# Fitting a helical minibinder to a DUF3168 protein

A phenylalanine ring projects from a β-strand of the target, a DUF3168 domain-containing protein from Alphaproteobacteria, offering a nonpolar foothold among charged side chains.

Target sequence: MTDTAFPLQEAAFAAIASDPTVQSLLGNPVRFYDVAPESPTFPFAVFGDWKTSAYAGLPGAFEHDIRIRIFSRYGGRKETRQIMSALHDVLHDAPLSAPGHRLVSMRFVFSDVFLRADRGSWDGIMRFRAVDEVLAE

Starting minibinder, 63 residues: MSPYERAMRAILRAMLALTQLYNENPGESEGDVALRAAIRETVDALDELYSEVARALIRARRQ

Modelled complex:
Amino acid sequence: MTDTAFPLQEAAFAAIASDPTVQSLLGNPVRFYDVAPESPTFPFAVFGDWKTSAYAGLPGAFEHDIRIRIFSRYGGRKETRQIMSALHDVLHDAPLSAPGHRLVSMRFVFSDVFLRADRGSWDGIMRFRAVDEVLAE
Amino acid sequence: MSPYERAMRAILRAMLALTQLYNENPGESEGDVALRAAIRETVDALDELYSEVARALIRARRQ
């Protein structure tokens, strides 16, 4: 079975990690993780759940629900919104190159920012949706 | 540009505008709460429609 999520996730991470604006906000090397370290340095971001589903009736076509979580201890929404803006600019409509796949679309869906008073952080959530096809040959 | 691609672009513009409005209204009044709930429902519906149009585009290209 062809894994359609891993090549796209690697391409998305590479684009994020190499972007100068993201680096200025999340550090270099970038504090963007698949699994956050036990005691992460703030601000940081992670991929949340990444769900890949086949399109019904379209062999080899897949849809990806991509979630990103952002964590900031700046006193207000500003830092979280700056990180979200940088991530949006990297990913929305991005021509990501994943081996053996054709990206049909990458789109921003939704975002929100909220206070986690129990952690002293302003958390961001972002949702992206991607559609790609596995290339034969 | 195909009709599918035009529809997808229009849906994305609407979703971006609605999300911006959502984030400019932090839910402090009863009116803000109702507006935010309506936006979230609408964005979710538009996302589902985008997915269906993208599926139709792929199907049309394979014919």

That ring is target Phe110, and both binder helices touch it. Helix 1 follows its strand, while helix 2 continues past target Arg107 and Arg129 toward the loop bearing target Tyr55 and Leu58. All structures and binding changes described here are computational predictions, not experimental observations.

Each variant is made from the parent, the best design so far, and is compared with it.

## 1. Arg40Val/Tyr50Trp

With Arg40Val/Tyr50Trp, the modelled interface deteriorates. On the parent's helix 2, Arg40 rests against target Phe110, and Tyr50 against target Ser105 and Arg107. Valine shortens one side chain and tryptophan enlarges the other, but the variant cannot be placed reliably, and neither substitution can be blamed alone.

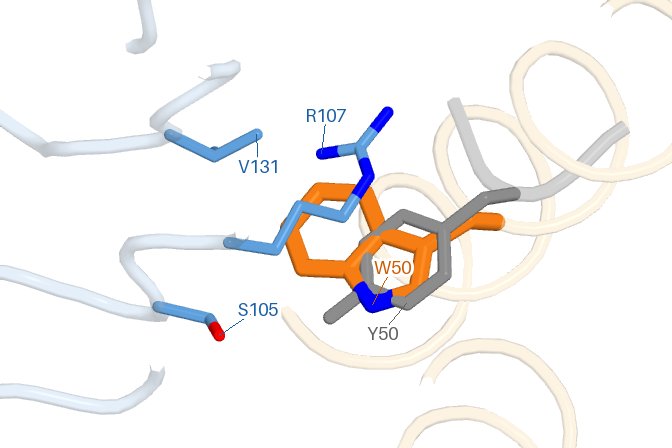
Tyr50Trp beside target Ser105, Arg107 and Val131, with the old side chain gray, the new one orange and target residues blue. Here and below, any dashes link polar atoms that lie close in one sampled model; the text counts only contacts that most of the models share.

## 2. Tyr22Lys/Arg59Tyr

Tyr22Lys/Arg59Tyr makes the modelled interface deteriorate sharply. Tyr22, on helix 1, lies against target Phe110 and hydrogen-bonds to target Asp112, whereas Arg59, on helix 2, only grazes target Leu58. Losing the ring at position 22 is a plausible cause, but the changes are paired and the new pose is uncertain.

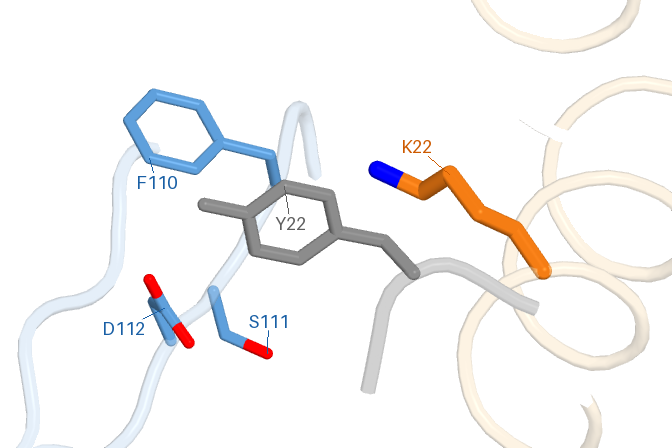
Tyr22Lys with target Phe110, Ser111 and Asp112.

## 3. Asp47Trp

Asp47Trp causes a large deterioration of the modelled interface. From helix 2, the aspartate forms salt bridges with target Arg107 and Arg129. No dependable pose emerges for tryptophan, which probably suffers from bringing bulk and no negative charge to this positive patch.

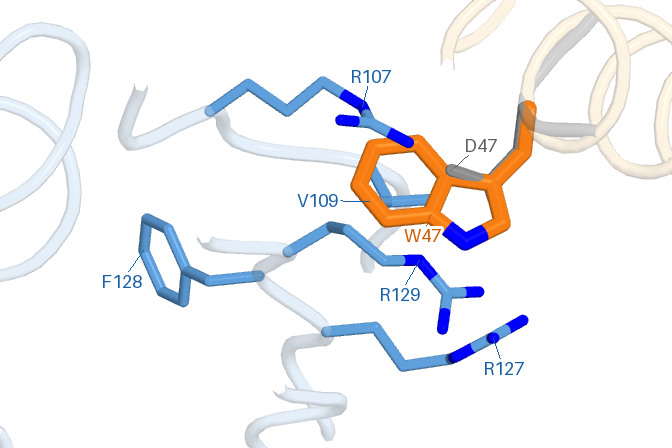
Asp47Trp laid onto the parent's pose, near target Arg107, Arg127 and Arg129.

## 4. Ala54Leu

Ala54Leu improves the modelled interface and is carried forward. On helix 2, alanine scarcely reaches target Tyr55 and Val131. Leucine settles against that valine, suggesting that it fills spare nonpolar space. Nearby, binder Ile58 gains contact with target Val104, and binder Arg55 gains a backbone hydrogen bond with target Tyr55.

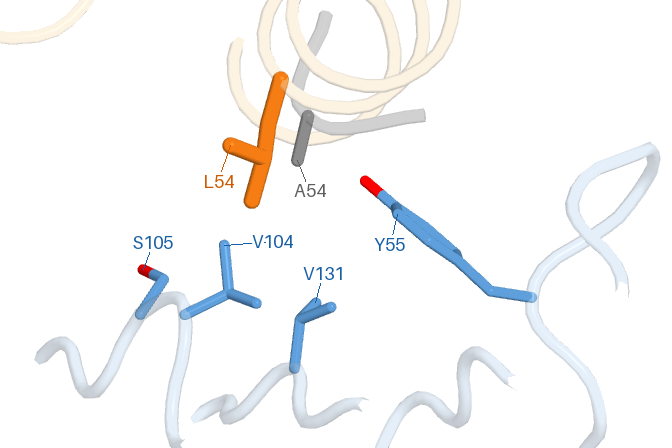
Ala54Leu among target Tyr55, Val104, Ser105 and Val131.

## 5. Leu54Phe

After Leu54Phe, the modelled interface deteriorates greatly. The ring meets target Tyr55 and Val104 in place of Val131. Binder Ser51 loses its hydrogen bonds to target Tyr55 and Glu63, and binder Leu12 leaves target His92. A rigid ring apparently cannot sit where leucine does.

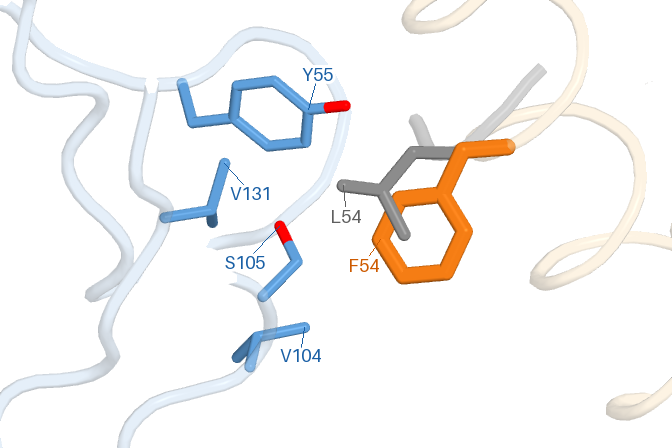
Leu54Phe among target Tyr55, Val104, Ser105 and Val131.

## 6. Asp47Phe

With Asp47Phe, the modelled interface deteriorates severely. In this parent, the aspartate pairs with target Arg107, Arg127 and Arg129 and touches target Val109. Phenylalanine, like tryptophan, leaves the pose unresolved. Lost charge pairing is a likely reason, although both substitutions also add bulk.

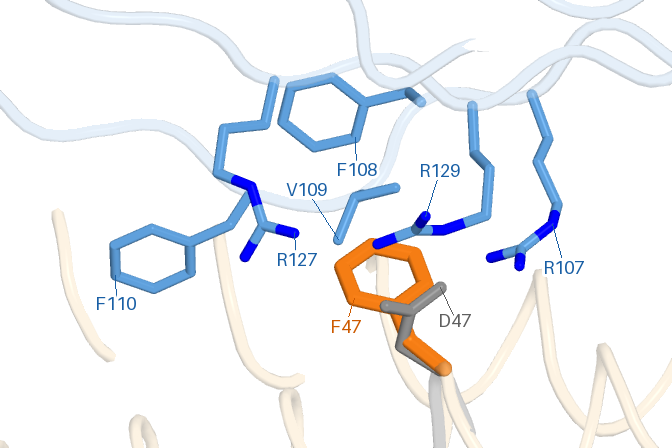
Asp47Phe laid onto the parent's pose, near target Arg107, Val109, Arg127 and Arg129.

## 7. Leu54Tyr

Leu54Tyr brings a steep deterioration in the modelled interface. The parent's leucine nestles against target Val131, but the variant has no trustworthy placement. Taken with the phenylalanine result, this suggests that an aromatic ring is the wrong size or shape here.

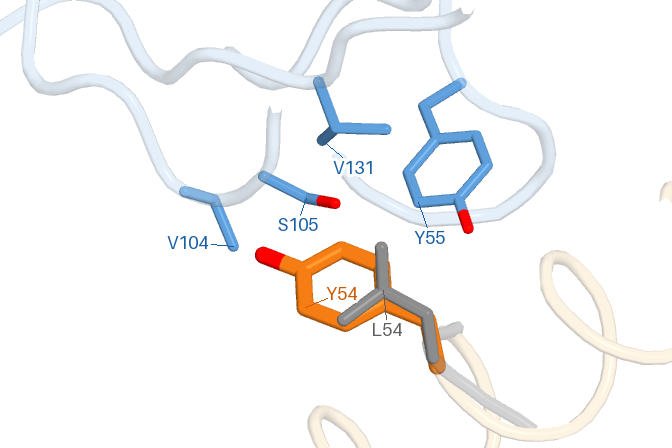
Leu54Tyr laid onto the parent's pose, among target Tyr55, Val104, Ser105 and Val131.

## 8. Arg62Phe

Under Arg62Phe, the modelled interface deteriorates markedly. Near the end of helix 2, arginine touches target Leu58, hydrogen-bonds to the backbone of target Pro59 and forms a salt bridge with target Glu133. Phenylalanine finds no lasting partner. Despite gains earlier in the helix, binder Arg55 and Ile58 lose some contacts with the target loop, so the arginine may anchor this end.

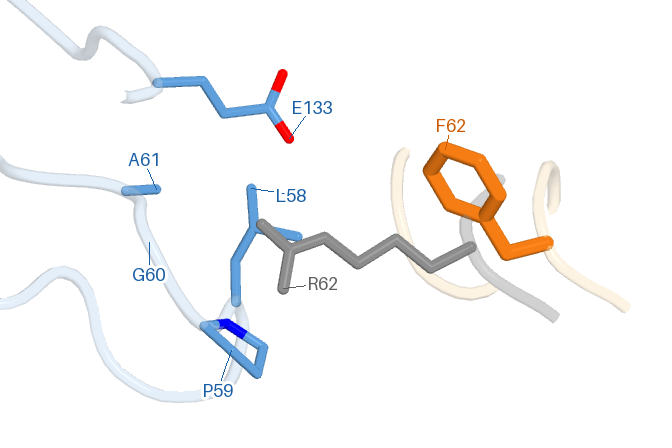
Arg62Phe beside target Leu58, Pro59 and Glu133.

## 9. Leu12Ser

Leu12Ser improves the modelled interface greatly, and this variant becomes the parent. On helix 1, leucine presses against target His92 and Arg107, which serine only brushes. Binder Ser51 now hydrogen-bonds to target Arg107 instead of Tyr55 and Glu63. Binder Leu54 adds contacts with target Tyr55 and Ser105, while binder Arg55 loses its backbone hydrogen bond. Removing bulk may let helix 2 settle better, though serine's own contacts do not explain the gain.

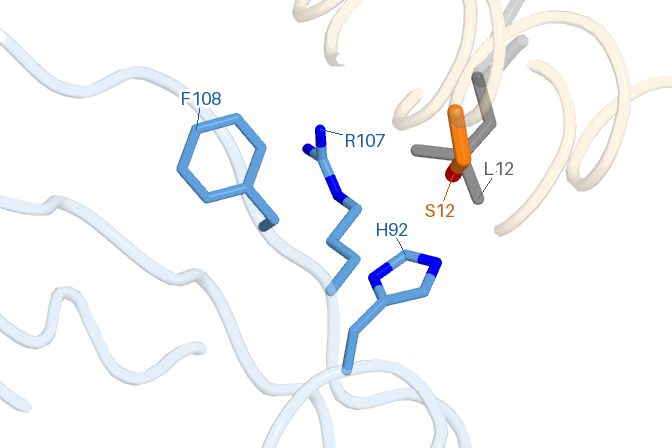
Leu12Ser near target His92, Arg107 and Phe108.

## 10. Arg55Pro

Arg55Pro makes the modelled interface deteriorate drastically. Binder Arg55 lies along target Tyr55 and Leu58, and with proline the complex cannot be modelled with confidence. Proline lacks the backbone NH needed for helical hydrogen bonding, so it probably distorts helix 2.

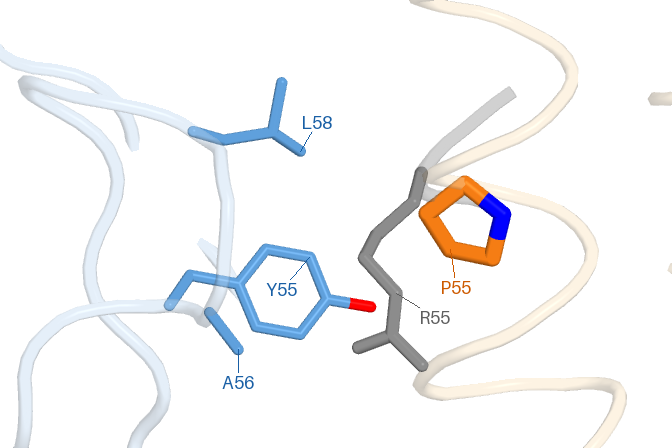
Arg55Pro laid onto the parent's pose, beside target Tyr55, Ala56 and Leu58.

## 11. Met15Phe/Ser51Asp

Met15Phe/Ser51Asp leaves the modelled interface essentially unchanged, and the parent stays. On helix 1, phenylalanine keeps methionine's contact with target Val109 and adds target Phe108. On helix 2, aspartate replaces serine's hydrogen bond to target Arg107 with salt bridges to target Arg107 and Arg129, but sits near the negative charge of target Glu63. Binder Thr19 also loses contact with target Phe110. The gains and costs may cancel.

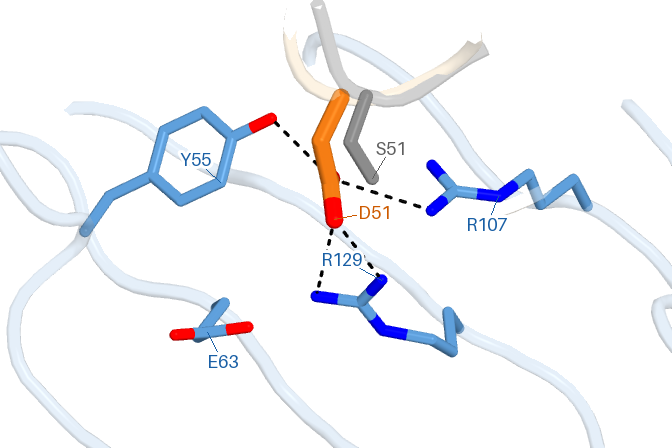
Ser51Asp among target Tyr55, Glu63, Arg107 and Arg129.

## 12. Met15Ile

With Met15Ile, the modelled interface holds about steady, and the substitution is not kept. Isoleucine retains the contact with target Val109 and reaches target Phe108, while binder Asp47 loses its backbone hydrogen bond with target Arg107. Position 15 seems to accept several hydrophobic shapes.

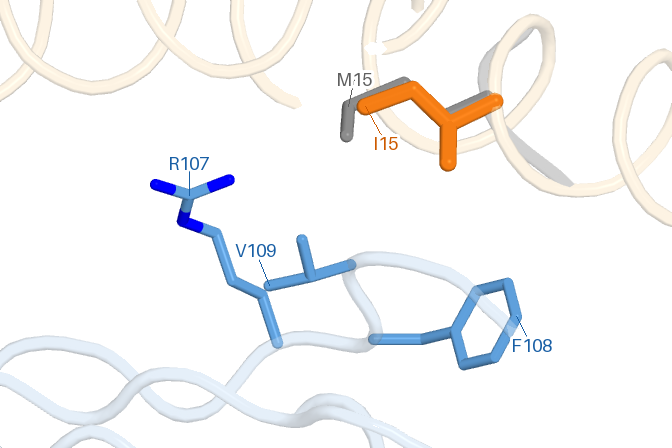
Met15Ile beside target Arg107, Phe108 and Val109.

## 13. Leu54Asn

Leu54Asn causes the modelled interface to deteriorate. Leucine's packing against target Tyr55, Ser105 and Val131 gives way to hydrogen bonds with the first two, and binder Tyr50 loses its bond to target Ser105. Polar groups must shed water to enter an interface, and the new bonds apparently cannot repay that cost and the lost packing.

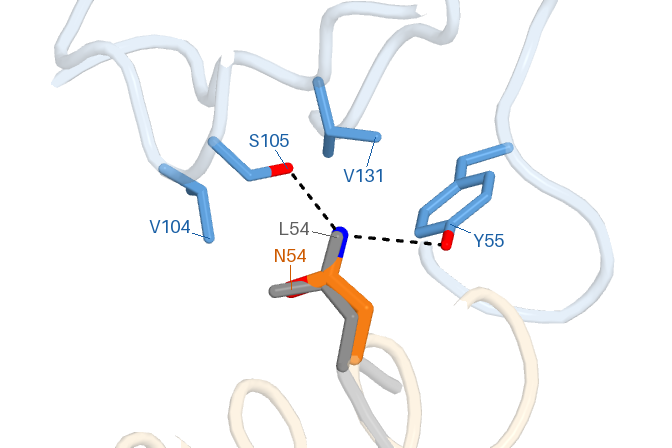
Leu54Asn among target Tyr55, Val104, Ser105 and Val131.

## 14. Tyr22Phe

Tyr22Phe makes no appreciable difference to the modelled interface, so tyrosine remains. Both rings rest on target Phe110 and Asp112. In this parent, tyrosine makes no hydrogen bond to that aspartate, which may explain why its hydroxyl is dispensable.

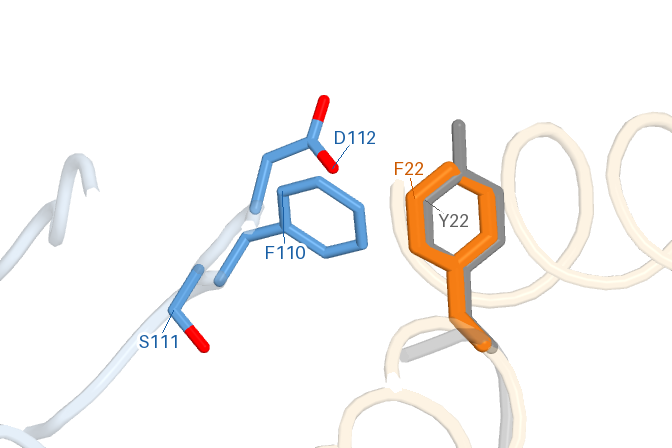
Tyr22Phe with target Phe110, Ser111 and Asp112.

## 15. Arg40Phe

After Arg40Phe, the modelled interface is much the same, and the parent is retained. Either side chain leans on target Phe110, suggesting that this position supplies packing surface and has little need of a charge.

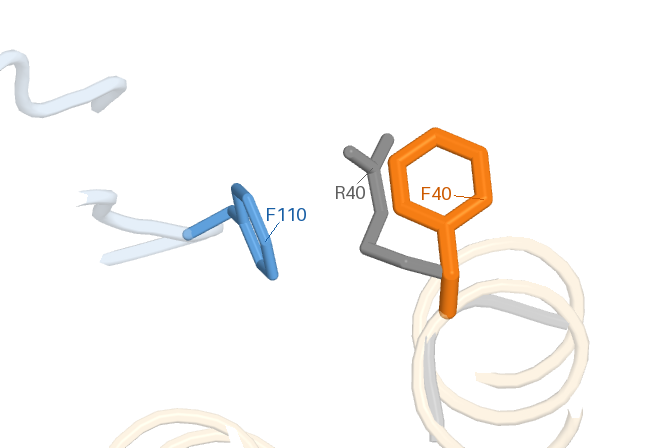
Arg40Phe beside target Phe110.

## 16. Gln20Asn/Asn23His

With Gln20Asn/Asn23His, the modelled interface improves, and both helix 1 substitutions pass into the parent. Position 20 goes from no stable contact to a glancing one with target Arg81. Histidine at 23 keeps asparagine's hydrogen bonds to target Ser111 and its contact with target Asp112, while exchanging backbone hydrogen bonds for packing at target Arg81 and Val113. Binder Tyr22 regains its bond to target Asp112. A ring that both packs and hydrogen-bonds may suit this spot, but neither substitution is tested alone.

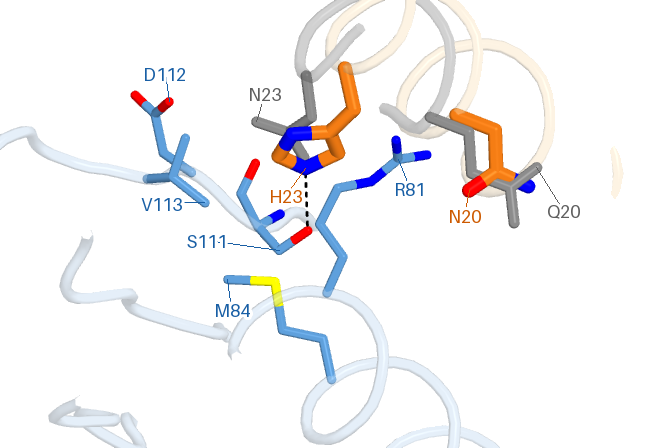
Gln20Asn/Asn23His near target Arg81, Ser111, Asp112 and Val113.

## 17. Tyr22Trp/Val43Phe

Tyr22Trp/Val43Phe leads the modelled interface to deteriorate. Tryptophan keeps the hydrogen bond to target Asp112 but loses target Phe110. On helix 2, Phe43 adds target Val109 to valine's contact with target Phe110, while binder Asp47 and Arg40, respectively, lose their packing on those residues. The larger side chains may crowd their neighbours.

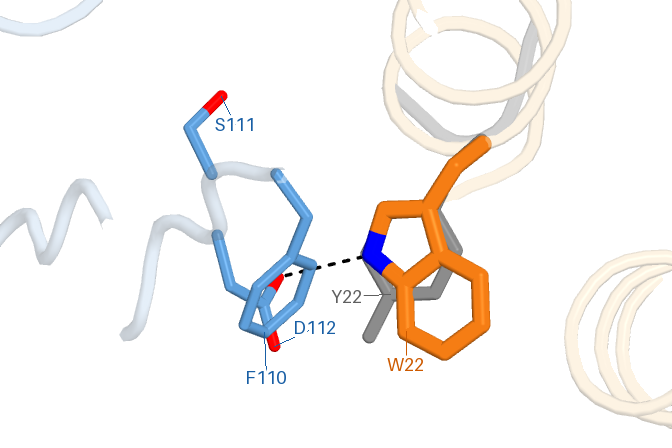
Tyr22Trp with target Phe110, Ser111 and Asp112.

## 18. His23Thr/Arg55Asp

On introducing His23Thr/Arg55Asp, the modelled interface deteriorates. Threonine hydrogen-bonds to target Arg81 but lacks histidine's bonds to target Ser111. Aspartate hydrogen-bonds to target Tyr55 but gives up arginine's packing on target Tyr55 and Leu58. Either shorter side chain could account for the decline.

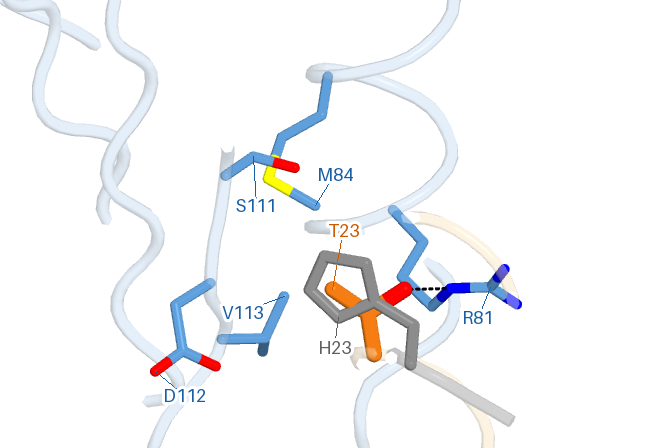
His23Thr near target Arg81, Ser111, Asp112 and Val113.

## 19. Leu54Tyr

When Leu54Tyr is made in the current parent, the modelled interface again deteriorates sharply. The ring keeps contact with target Tyr55 but trades target Ser105 and Val131 for Val104. Binder Tyr50 and Ser51 lose hydrogen bonds to target Ser105 and Tyr55, respectively. New polar contacts from binder Asp44 and Arg62 do not appear to compensate for the ring's poor fit.

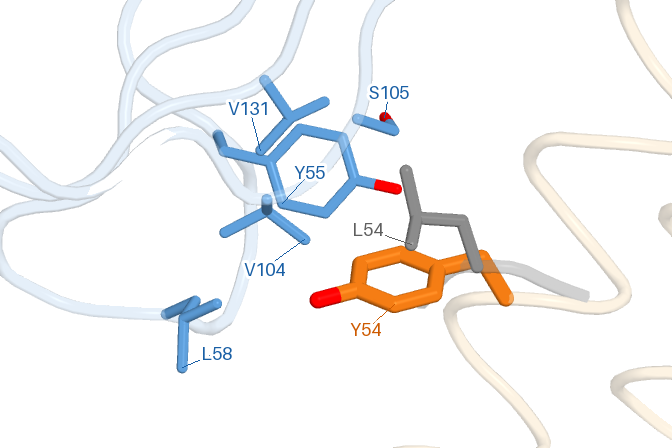
Leu54Tyr among target Tyr55, Leu58, Val104, Ser105 and Val131.

## What the target wants from a binder

The best design is variant 16, carrying Leu12Ser/Gln20Asn/Asn23His/Ala54Leu. Its modelled interface is confidently predicted and greatly improved over the start.

Final sequence: MSPYERAMRAISRAMLALTNLYHENPGESEGDVALRAAIRETVDALDELYSEVLRALIRARRQ

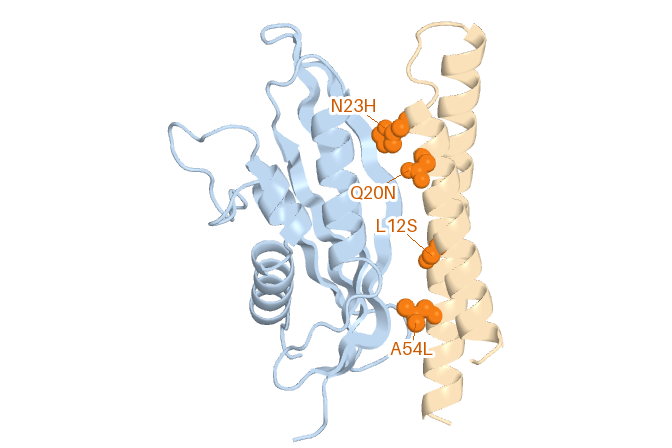
The final complex, with the target pale blue, the binder pale orange and side chains that differ from the start as orange spheres.

On helix 2, the predictions favor aspartate at 47, facing target Arg107 and Arg129, and arginine at 62, reaching target Glu133 and the Pro59 backbone. Between them, they favor a medium aliphatic side chain at 54, with leucine fitting against target Tyr55, Ser105 and Val131. Binder Tyr50, Arg55 and Ile58 supply the surrounding packing.

On helix 1, they favor a small serine over leucine at 12, and accept tyrosine or phenylalanine at 22 against target Phe110. Histidine at 23, bonded to target Ser111, is favored together with asparagine at 20. Binder positions 15 and 40 tolerate some hydrophobic replacements without benefit.

The predictions argue against aromatic rings at binder positions 47, 54 and 62, asparagine at 54, proline at 55, and enlarging 22 and 43 together. Overall, they favor matched charges and side chains sized to the available space.